# Mutating a minibinder against a bacterial helix-turn-helix domain-containing protein

Target sequence: MSTEPWVTAEHVAQHLGVAKDTVYRWRERKGLPAHRVGRLWKFQLSEVDDWVRAGGANEDATESGSQHT

Starting binder sequence: QNSYYSVKLKFGKDYYLPIYENEEYYPEVGEWELNLDIFVYDTKTDKKVLSIDKRLGKDYTDKQIDELIEKIKTFVKNSKDFNKEAFKKFLEKQ

Predicted structure:
């Protein structure tokens, strides 16, 4: 299986049907999975989907952005 | 710090402004280009009051990005209050 492509915050926003600033804020506050590549944040949609399925985007989800950042 | 290159500034008394570096595909030029995603939020409510996509282009260097961010910081620091139209016009000139 080849490596999954890296996508941008714009792609994640379109994929989830949310505004782009929501993607940044969910990364910062709710632990939306992202990886630093140079100056940019990049994402893998499979990781984002898993995070959504685990309830990461729920309004009452505990913010966990300090654990690995 | 969750972000290596994100910047968060106070904008007057009641607002804050994060800046994010991003890359987007622009079909009309057929290229990936750099941009700054600039947002302004009300500090008390966290509601977004402004969203700007400042398009930089594919050949913008790290030094040029840093210089632009410093110009934005200077403008914001010199502003006593948030003025949406003044800030938008400032960004258009950059």
């Amino acid at each position: 299986m080849s490596t999954e492509p890296w996508v941008t915050a714009e792609h994640v926003a379109q994929h989830l049907g949310v505004a782009k600033d929501t993607v940044y804020r969910w990364r910062e506050r709710k632990g939306l999975p992202a990886h630093r590549v140079g100056r940019l944040w990049k994402f893998q949609l499979s990781e984002v989907d898993d995070w959504v399925r685990a309830g990461g985007a729920n309004e009452d989800a505990t913010e966990s952005g300090s654990q690995h950042t | 710090q969750n972000s290596y290159y994100s910047v968060k500034l106070k904008f007057g008394k009641d607002y804050y402004l994060p800046i994010y570096e991003n890359e987007e595909y622009y079909p009309e030029v057929g290229e990936w280009e750099l941009n700054l995603d600039i947002f302004v939020y009300d500090t008390k409510t966290d509601k977004k009051v402004l969203s700007i996509d400042k398009r930089l282009g594919k050949d913008y260097t790290d030094k040029q990005i840093d210089e632009l961010i410093e110009k934005i910081k200077t403008f914001v620091k010199n502003s006593k209050d948030f003025n949406k139209e003044a800030f938008k016009k400032f960004l258009e000139k950059q």

All structures and binding effects here are computed, not measured.

## Round 1: asparagine 2 to glutamine, aspartate 37 to glutamate

The Gln2/Glu37 form is predicted to perform worse than the template (the best design so far, here the starting binder). Position 2 makes no stable contact either way. Glu37, on binder strand 3, keeps aspartate's salt bridge to target Lys20 and hydrogen bond to target Tyr24, so the contacts do not explain the loss.

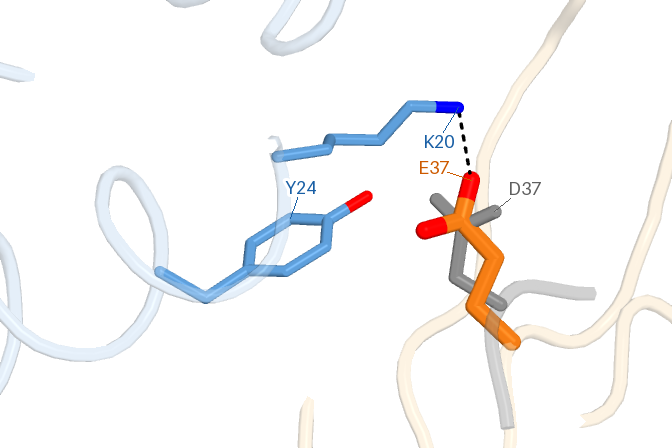
Aspartate 37 (gray) to glutamate (orange), with target Lys20 and Tyr24 (blue). Dashes in these pictures mark polar contacts in a single prediction; some don't hold up in repeat predictions, and the text doesn't count them.

## Round 2: tyrosine 4 to alanine, aspartate 37 to glutamate

Judged against the template, this variant's modelled hold is looser. Binder loop residue Tyr4 rests against target Arg36, whereas Ala4 meets target Glu28. Glu37 now lacks the hydrogen bond to target Tyr24. Its extra length may fit poorly, though either mutation could be responsible.

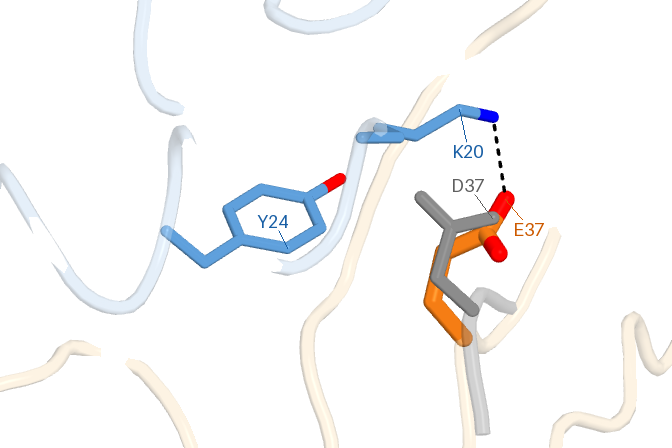
Aspartate 37 to glutamate, beside target Lys20 and Tyr24.

## Round 3: asparagine 2 to glutamine, aspartate 66 to threonine

With the template as the baseline, the pair lowers predicted affinity. Position 2 stays uninvolved. On binder helix 1, neutral Thr66 gives up the salt bridge to target Arg39, a plausible cost. Binder Tyr16 also loses its hydrogen bond to target Arg29, while binder Asp53 gains a salt bridge to target Lys20.

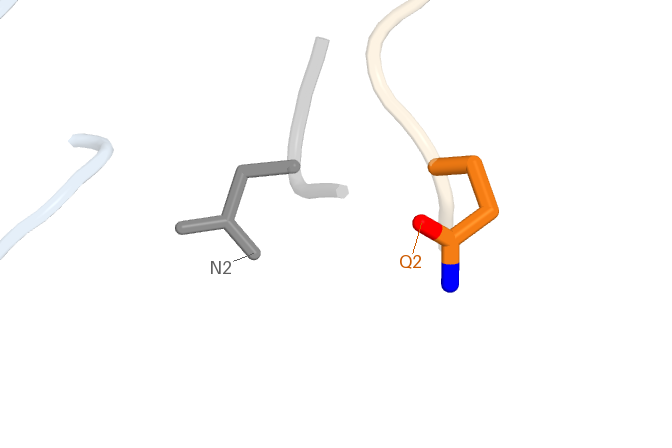
Asparagine 2 to glutamine, overlaid in the new pose, with no target residue nearby.

## Round 4: serine 3 to alanine, asparagine 35 to tyrosine

In silico, these mutations should lower affinity. Ala3 lacks the hydroxyl of serine, and the hydrogen bond to target Arg36 disappears. Tyr35 hydrogen-bonds to target Lys20, which asparagine only grazes, but binder Glu24 loses its salt bridge to that lysine, perhaps a poor trade.

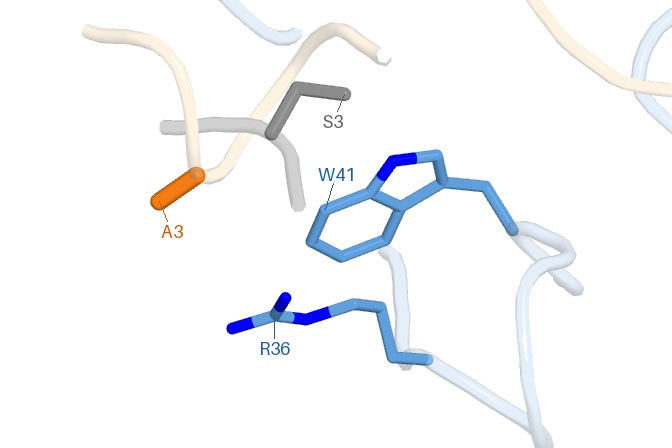
Serine 3 to alanine, near target Arg36 and Trp41.

## Round 5: serine 3 to alanine, tyrosine 16 to arginine

For the modelled complex, this is a strongly affinity-reducing change. In the template, Ser3 and Tyr16 hydrogen-bond to target Arg36 and Arg29, respectively. The variant cannot be placed reliably, so repulsion between Arg16 and the target's arginines is only a possibility.

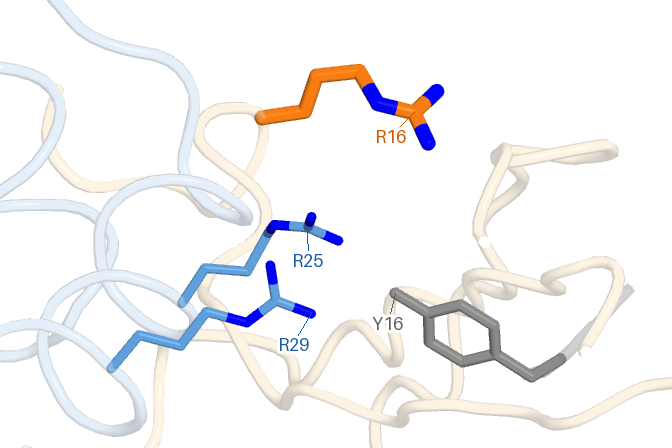
Tyrosine 16 to arginine, overlaid on the template's pose near target Arg25 and Arg29.

## Round 6: asparagine 2 to tyrosine, tryptophan 32 to valine

The Tyr2/Val32 form is predicted to perform on a par with the template, which stays unchanged. Position 2 still has no steady partner. The smaller Val32 drops tryptophan's contact with target His11, while binder Tyr5 settles against target Arg27. The lost contact seems dispensable or compensated.

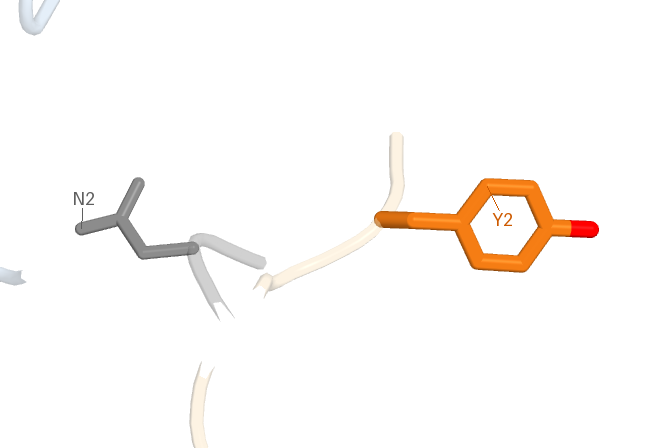
Asparagine 2 to tyrosine, overlaid in the new pose, with no target residue nearby.

## Round 7: asparagine 35 to glutamine, phenylalanine 39 to lysine

This variant's computed hold is far looser than the template's, and its binding geometry is uncertain. In the template, Asn35 brushes target Lys20, and Phe39 lies against target Asp21 and Tyr24. A flexible, charged lysine probably replaces that ring poorly.

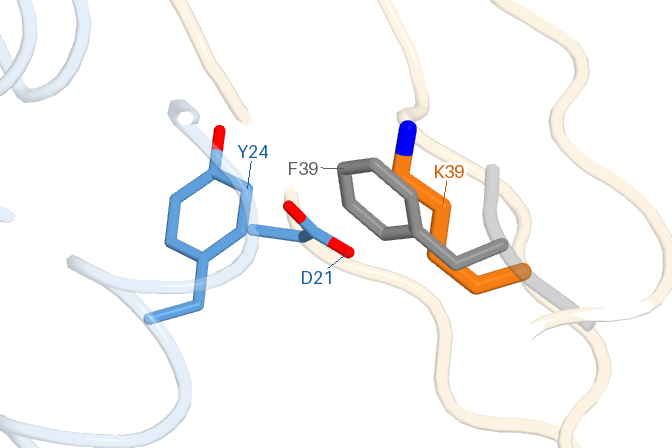
Phenylalanine 39 to lysine, with target Asp21 and Tyr24.

## Round 8: asparagine 22 to aspartate, phenylalanine 39 to tyrosine

Relative to the template, the pair raises predicted affinity, and both mutations carry forward. On binder strand 2, Asn22 hydrogen-bonds to target Tyr24. Asp22 instead hydrogen-bonds to the backbone of target Glu10 and forms a salt bridge with target Lys20. Tyr39 preserves the ring's packing against target Asp21 and Tyr24. The new charge pair is an attractive explanation, but neither mutation is tested alone.

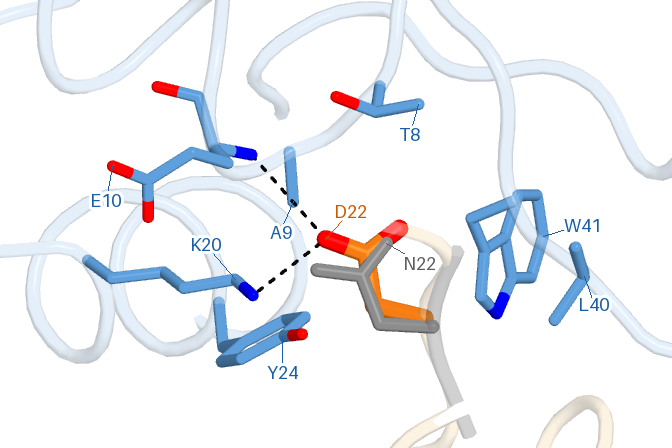
Asparagine 22 to aspartate, with target residues including Glu10, Lys20 and Tyr24.

## Round 9: tyrosine 4 to isoleucine, tyrosine 39 to asparagine

In silico, these mutations should lower affinity sharply. Tyr4 only skims the target in this template, whereas Ile4 nestles against target Tyr24, Arg27 and Trp41. However, the small, polar Asn39 scarcely reaches target Asp21 and Tyr24, and binder Tyr20 loses its hydrogen bond to target Glu28. These losses may outweigh the new packing.

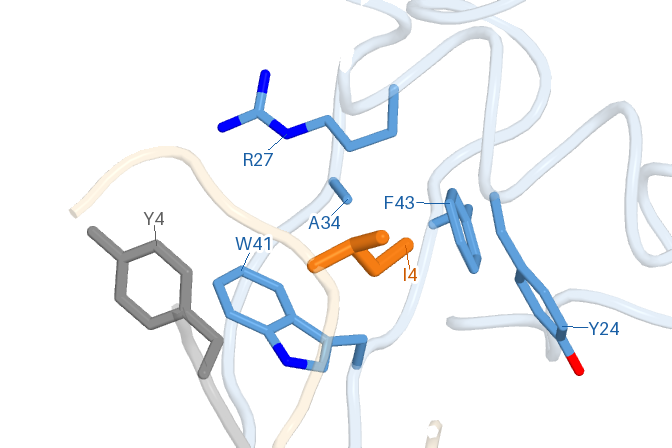
Tyrosine 4 to isoleucine, overlaid in the new pose near target Tyr24, Arg27 and Trp41.

## Round 10: serine 3 to proline, aspartate 42 to glutamate

For the modelled complex, this is an affinity-enhancing change, and the variant becomes the template. Pro3 loses serine's faint contact with target Trp41, position 42 has no stable partner before or after, and binder Tyr5 leaves target Arg36. Nothing in these contacts explains the gain.

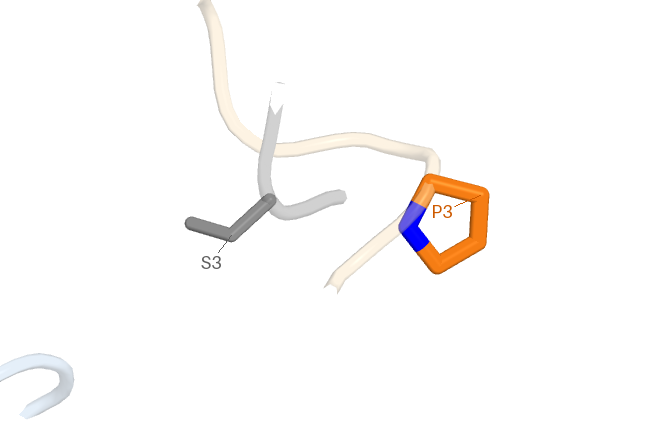
Serine 3 to proline, overlaid in the new pose, with no target residue nearby.

## Round 11: lysine 8 to leucine, tyrosine 39 to isoleucine

The Leu8/Ile39 form is predicted to perform far worse than the template. Leu8 removes a positive charge near target Arg29, seemingly a benefit. But Ile39 keeps only target Tyr24 as a packing partner, losing Asp21, and binder Asp22 loses its bond to the target backbone. A branched side chain may not cover this surface as a ring does.

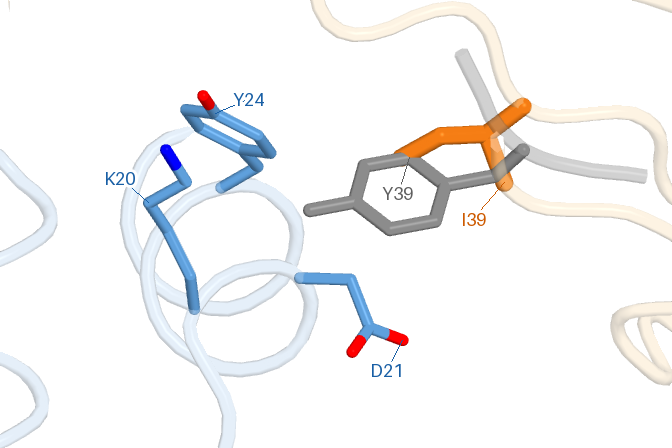
Tyrosine 39 to isoleucine, with target Lys20, Asp21 and Tyr24.

## Round 12: tyrosine 20 to valine, aspartate 37 to glutamate

Judged against the template, this variant's modelled hold is much looser. Val20, on strand 2, still meets target Tyr24 but lacks tyrosine's packing and hydrogen bond with target Glu28. Glu37 retains only the salt bridge to target Lys20. Both mutations thin the contact with the target's helical face, so both may contribute.

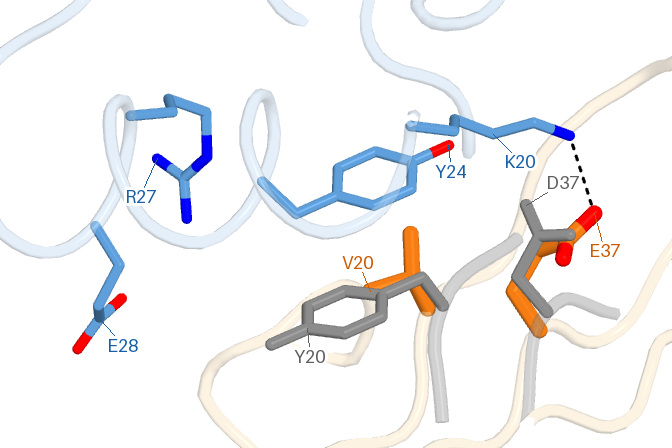
Tyrosine 20 to valine and aspartate 37 to glutamate, with target Lys20, Tyr24 and Glu28.

## Round 13: asparagine 35 to glutamine, isoleucine 65 to aspartate

With the template as the baseline, the pair lowers expected affinity. Position 35 remains at the fringe of target Lys20. Asp65, on helix 1, lies against target Arg39 as isoleucine does and adds a salt bridge. Losses elsewhere may matter more: binder Tyr4 leaves target Arg36, and binder Asp22 releases the target backbone.

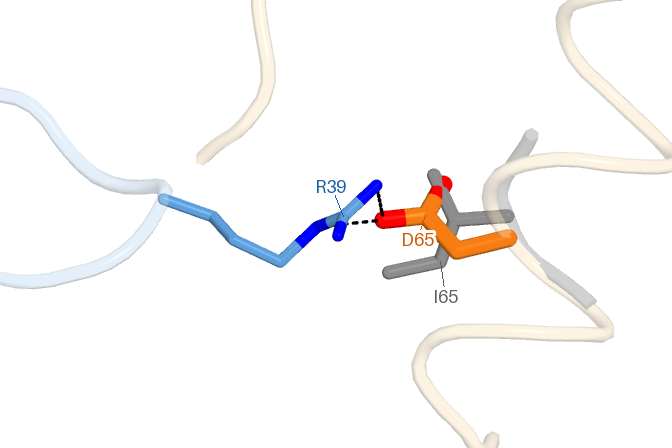
Isoleucine 65 to aspartate, beside target Arg39.

## Round 14: asparagine 2 to glutamate, glutamate 21 to aspartate

In silico, these mutations should lower affinity greatly. Glu2 loses a marginal contact with target Trp41. Asp21 keeps the salt bridge to target Arg39, but neighbouring binder Asp22 loses its bond to the target backbone and its packing against target Lys20. The shorter acid may pull strand 2 out of place.

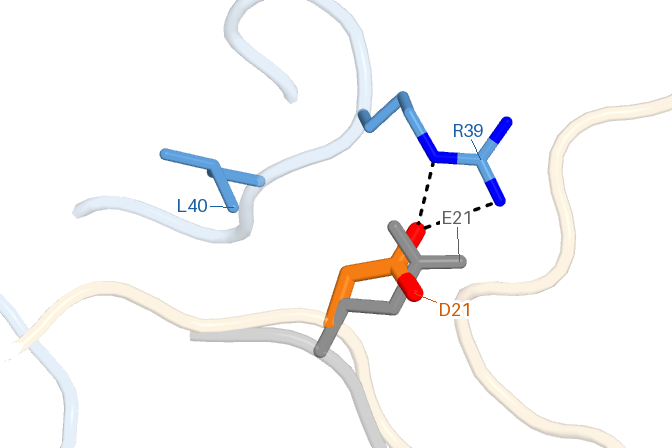
Glutamate 21 to aspartate, with target Arg39 and Leu40.

## Round 15: tyrosine 5 to glycine, tyrosine 60 to isoleucine

For the modelled complex, this is an affinity-enhancing change, and both loop mutations join the template. Tyr5 leans on target Glu28, whereas Gly5 merely grazes target Arg27 and Glu28. Position 60 makes no lasting contact in either form, leaving the gain unexplained.

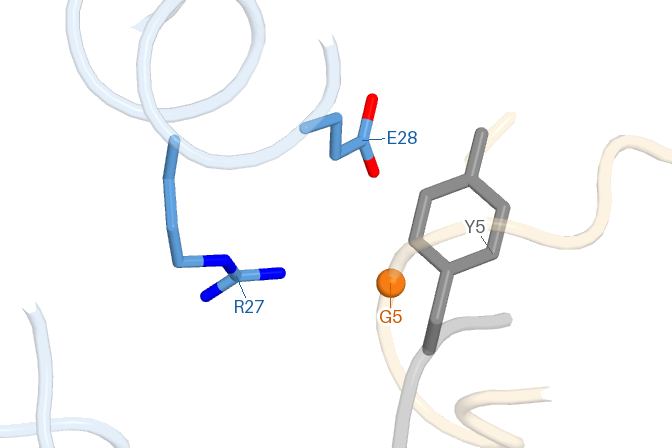
Tyrosine 5 to glycine, near target Arg27 and Glu28.

## Round 16: tyrosine 16 to serine, glutamate 21 to proline

The Ser16/Pro21 form is predicted to perform far worse than the template. The short Ser16 loses tyrosine's hydrogen bonds to target Arg25 and Arg29, and Pro21 forfeits the salt bridge to target Arg39. Proline also lacks a backbone amide hydrogen and may distort strand 2.

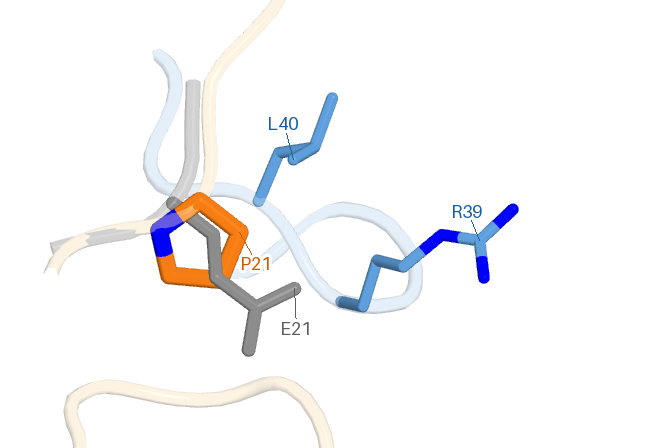
Glutamate 21 to proline, with target Arg39 and Leu40.

## Round 17: tyrosine 16 to asparagine, tyrosine 39 to asparagine

This variant's computed hold is far looser than the template's. Asn16 no longer engages target Arg25 or Arg29, and Asn39 keeps target Asp21 but loses Tyr24. Binder Asp37 also loses its salt bridge and hydrogen bond. Asparagine probably lacks the reach these sites need.

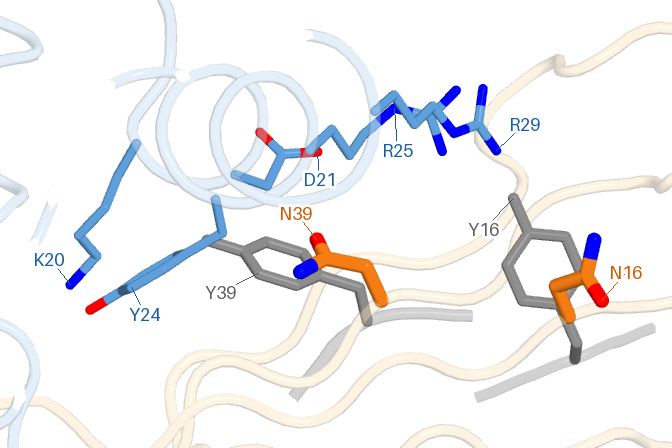
Tyrosines 16 and 39 to asparagine, with target Asp21, Tyr24, Arg25 and Arg29.

## Round 18: aspartate 22 to asparagine, tyrosine 39 to phenylalanine

Relative to the template, the pair lowers predicted affinity steeply. Neutral Asn22 has only glancing contacts in place of the bonds to target Lys20 and Glu10, while Phe39 retains tyrosine's packing partners. This reversal of round 8 supports a role for the charge, without excluding one for the hydroxyl.

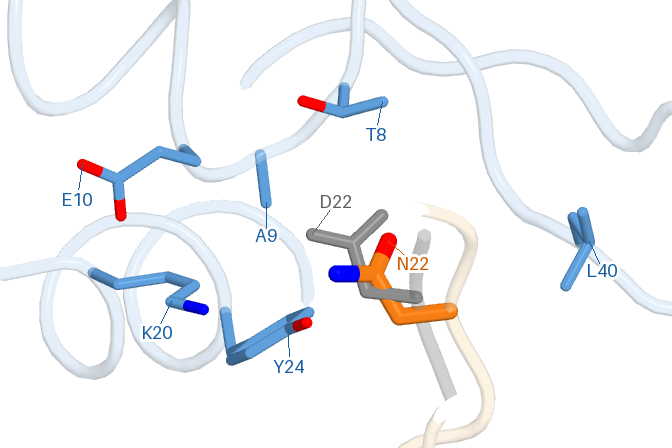
Aspartate 22 to asparagine, with target residues including Glu10, Lys20 and Tyr24.

## Round 19: tyrosine 20 to glutamine, aspartate 22 to phenylalanine

In silico, these mutations should lower affinity severely. Gln20 loses target Tyr24 and Glu28, and bulky Phe22 abandons target Lys20 for Arg39. The binder shifts: its Glu21 switches from target Arg39 to Arg27, and its Glu23 leaves target Leu40 and Lys42. The replaced residues likely help keep strand 2 aligned.

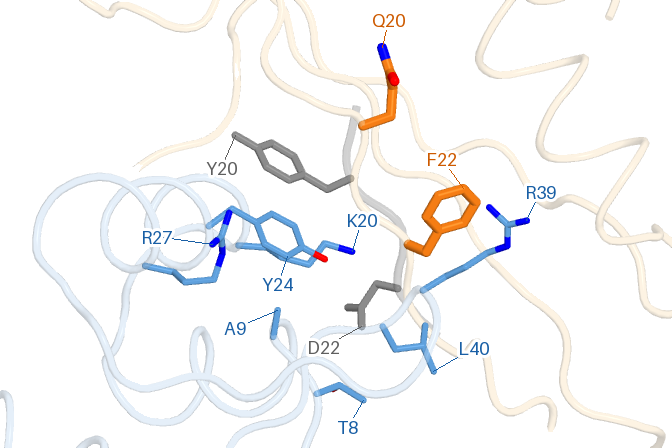
Tyrosine 20 to glutamine and aspartate 22 to phenylalanine, with target Lys20, Tyr24 and Arg39.

## The final design and the target's preferences

The best design is the round 15 template, predicted to bind far better than the starting binder. It carries Pro3, Gly5, Asp22, Tyr39, Glu42 and Ile60.

Final binder sequence: QNPYGSVKLKFGKDYYLPIYEDEEYYPEVGEWELNLDIYVYETKTDKKVLSIDKRLGKDITDKQIDELIEKIKTFVKNSKDFNKEAFKKFLEKQ

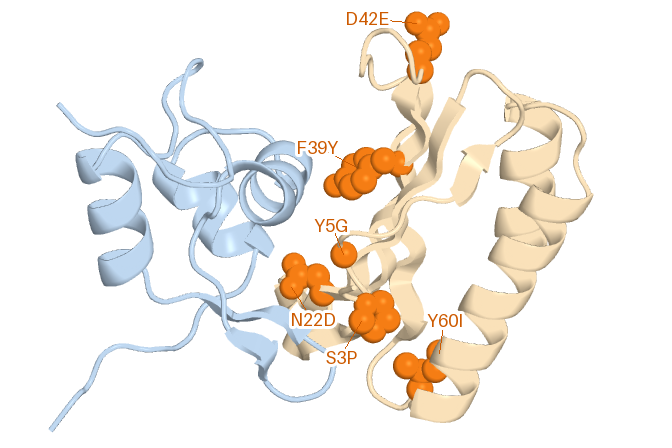
The final complex, with the target pale blue, the binder pale orange and mutated side chains as orange spheres.

The predictions favor binder acids facing the target's basic residues. Binder Asp22, Glu24 and Asp37 surround target Lys20, with Asp22 also reaching the backbone of target Glu10. Binder Glu21, Asp62 and Asp66 pair with target Arg39, binder Glu23 with target Lys42, and binder Asp46 with target Arg25 and Arg29.

They also favor aromatic side chains along the target's helical face. Binder Tyr20 and Tyr39 cover target Asp21, Tyr24 and Glu28, while binder Tyr16 and Tyr41 add hydrogen bonds to target Arg25, Arg29 and Asp21.

Because every mutation comes with a partner, single-position lessons remain inferences. The predictions disfavor removing the rings at binder positions 16, 20 and 39, or the charges at 21, 22 and 66. Length appears to count as well as charge, with glutamate preferred at 21 and aspartate at 37.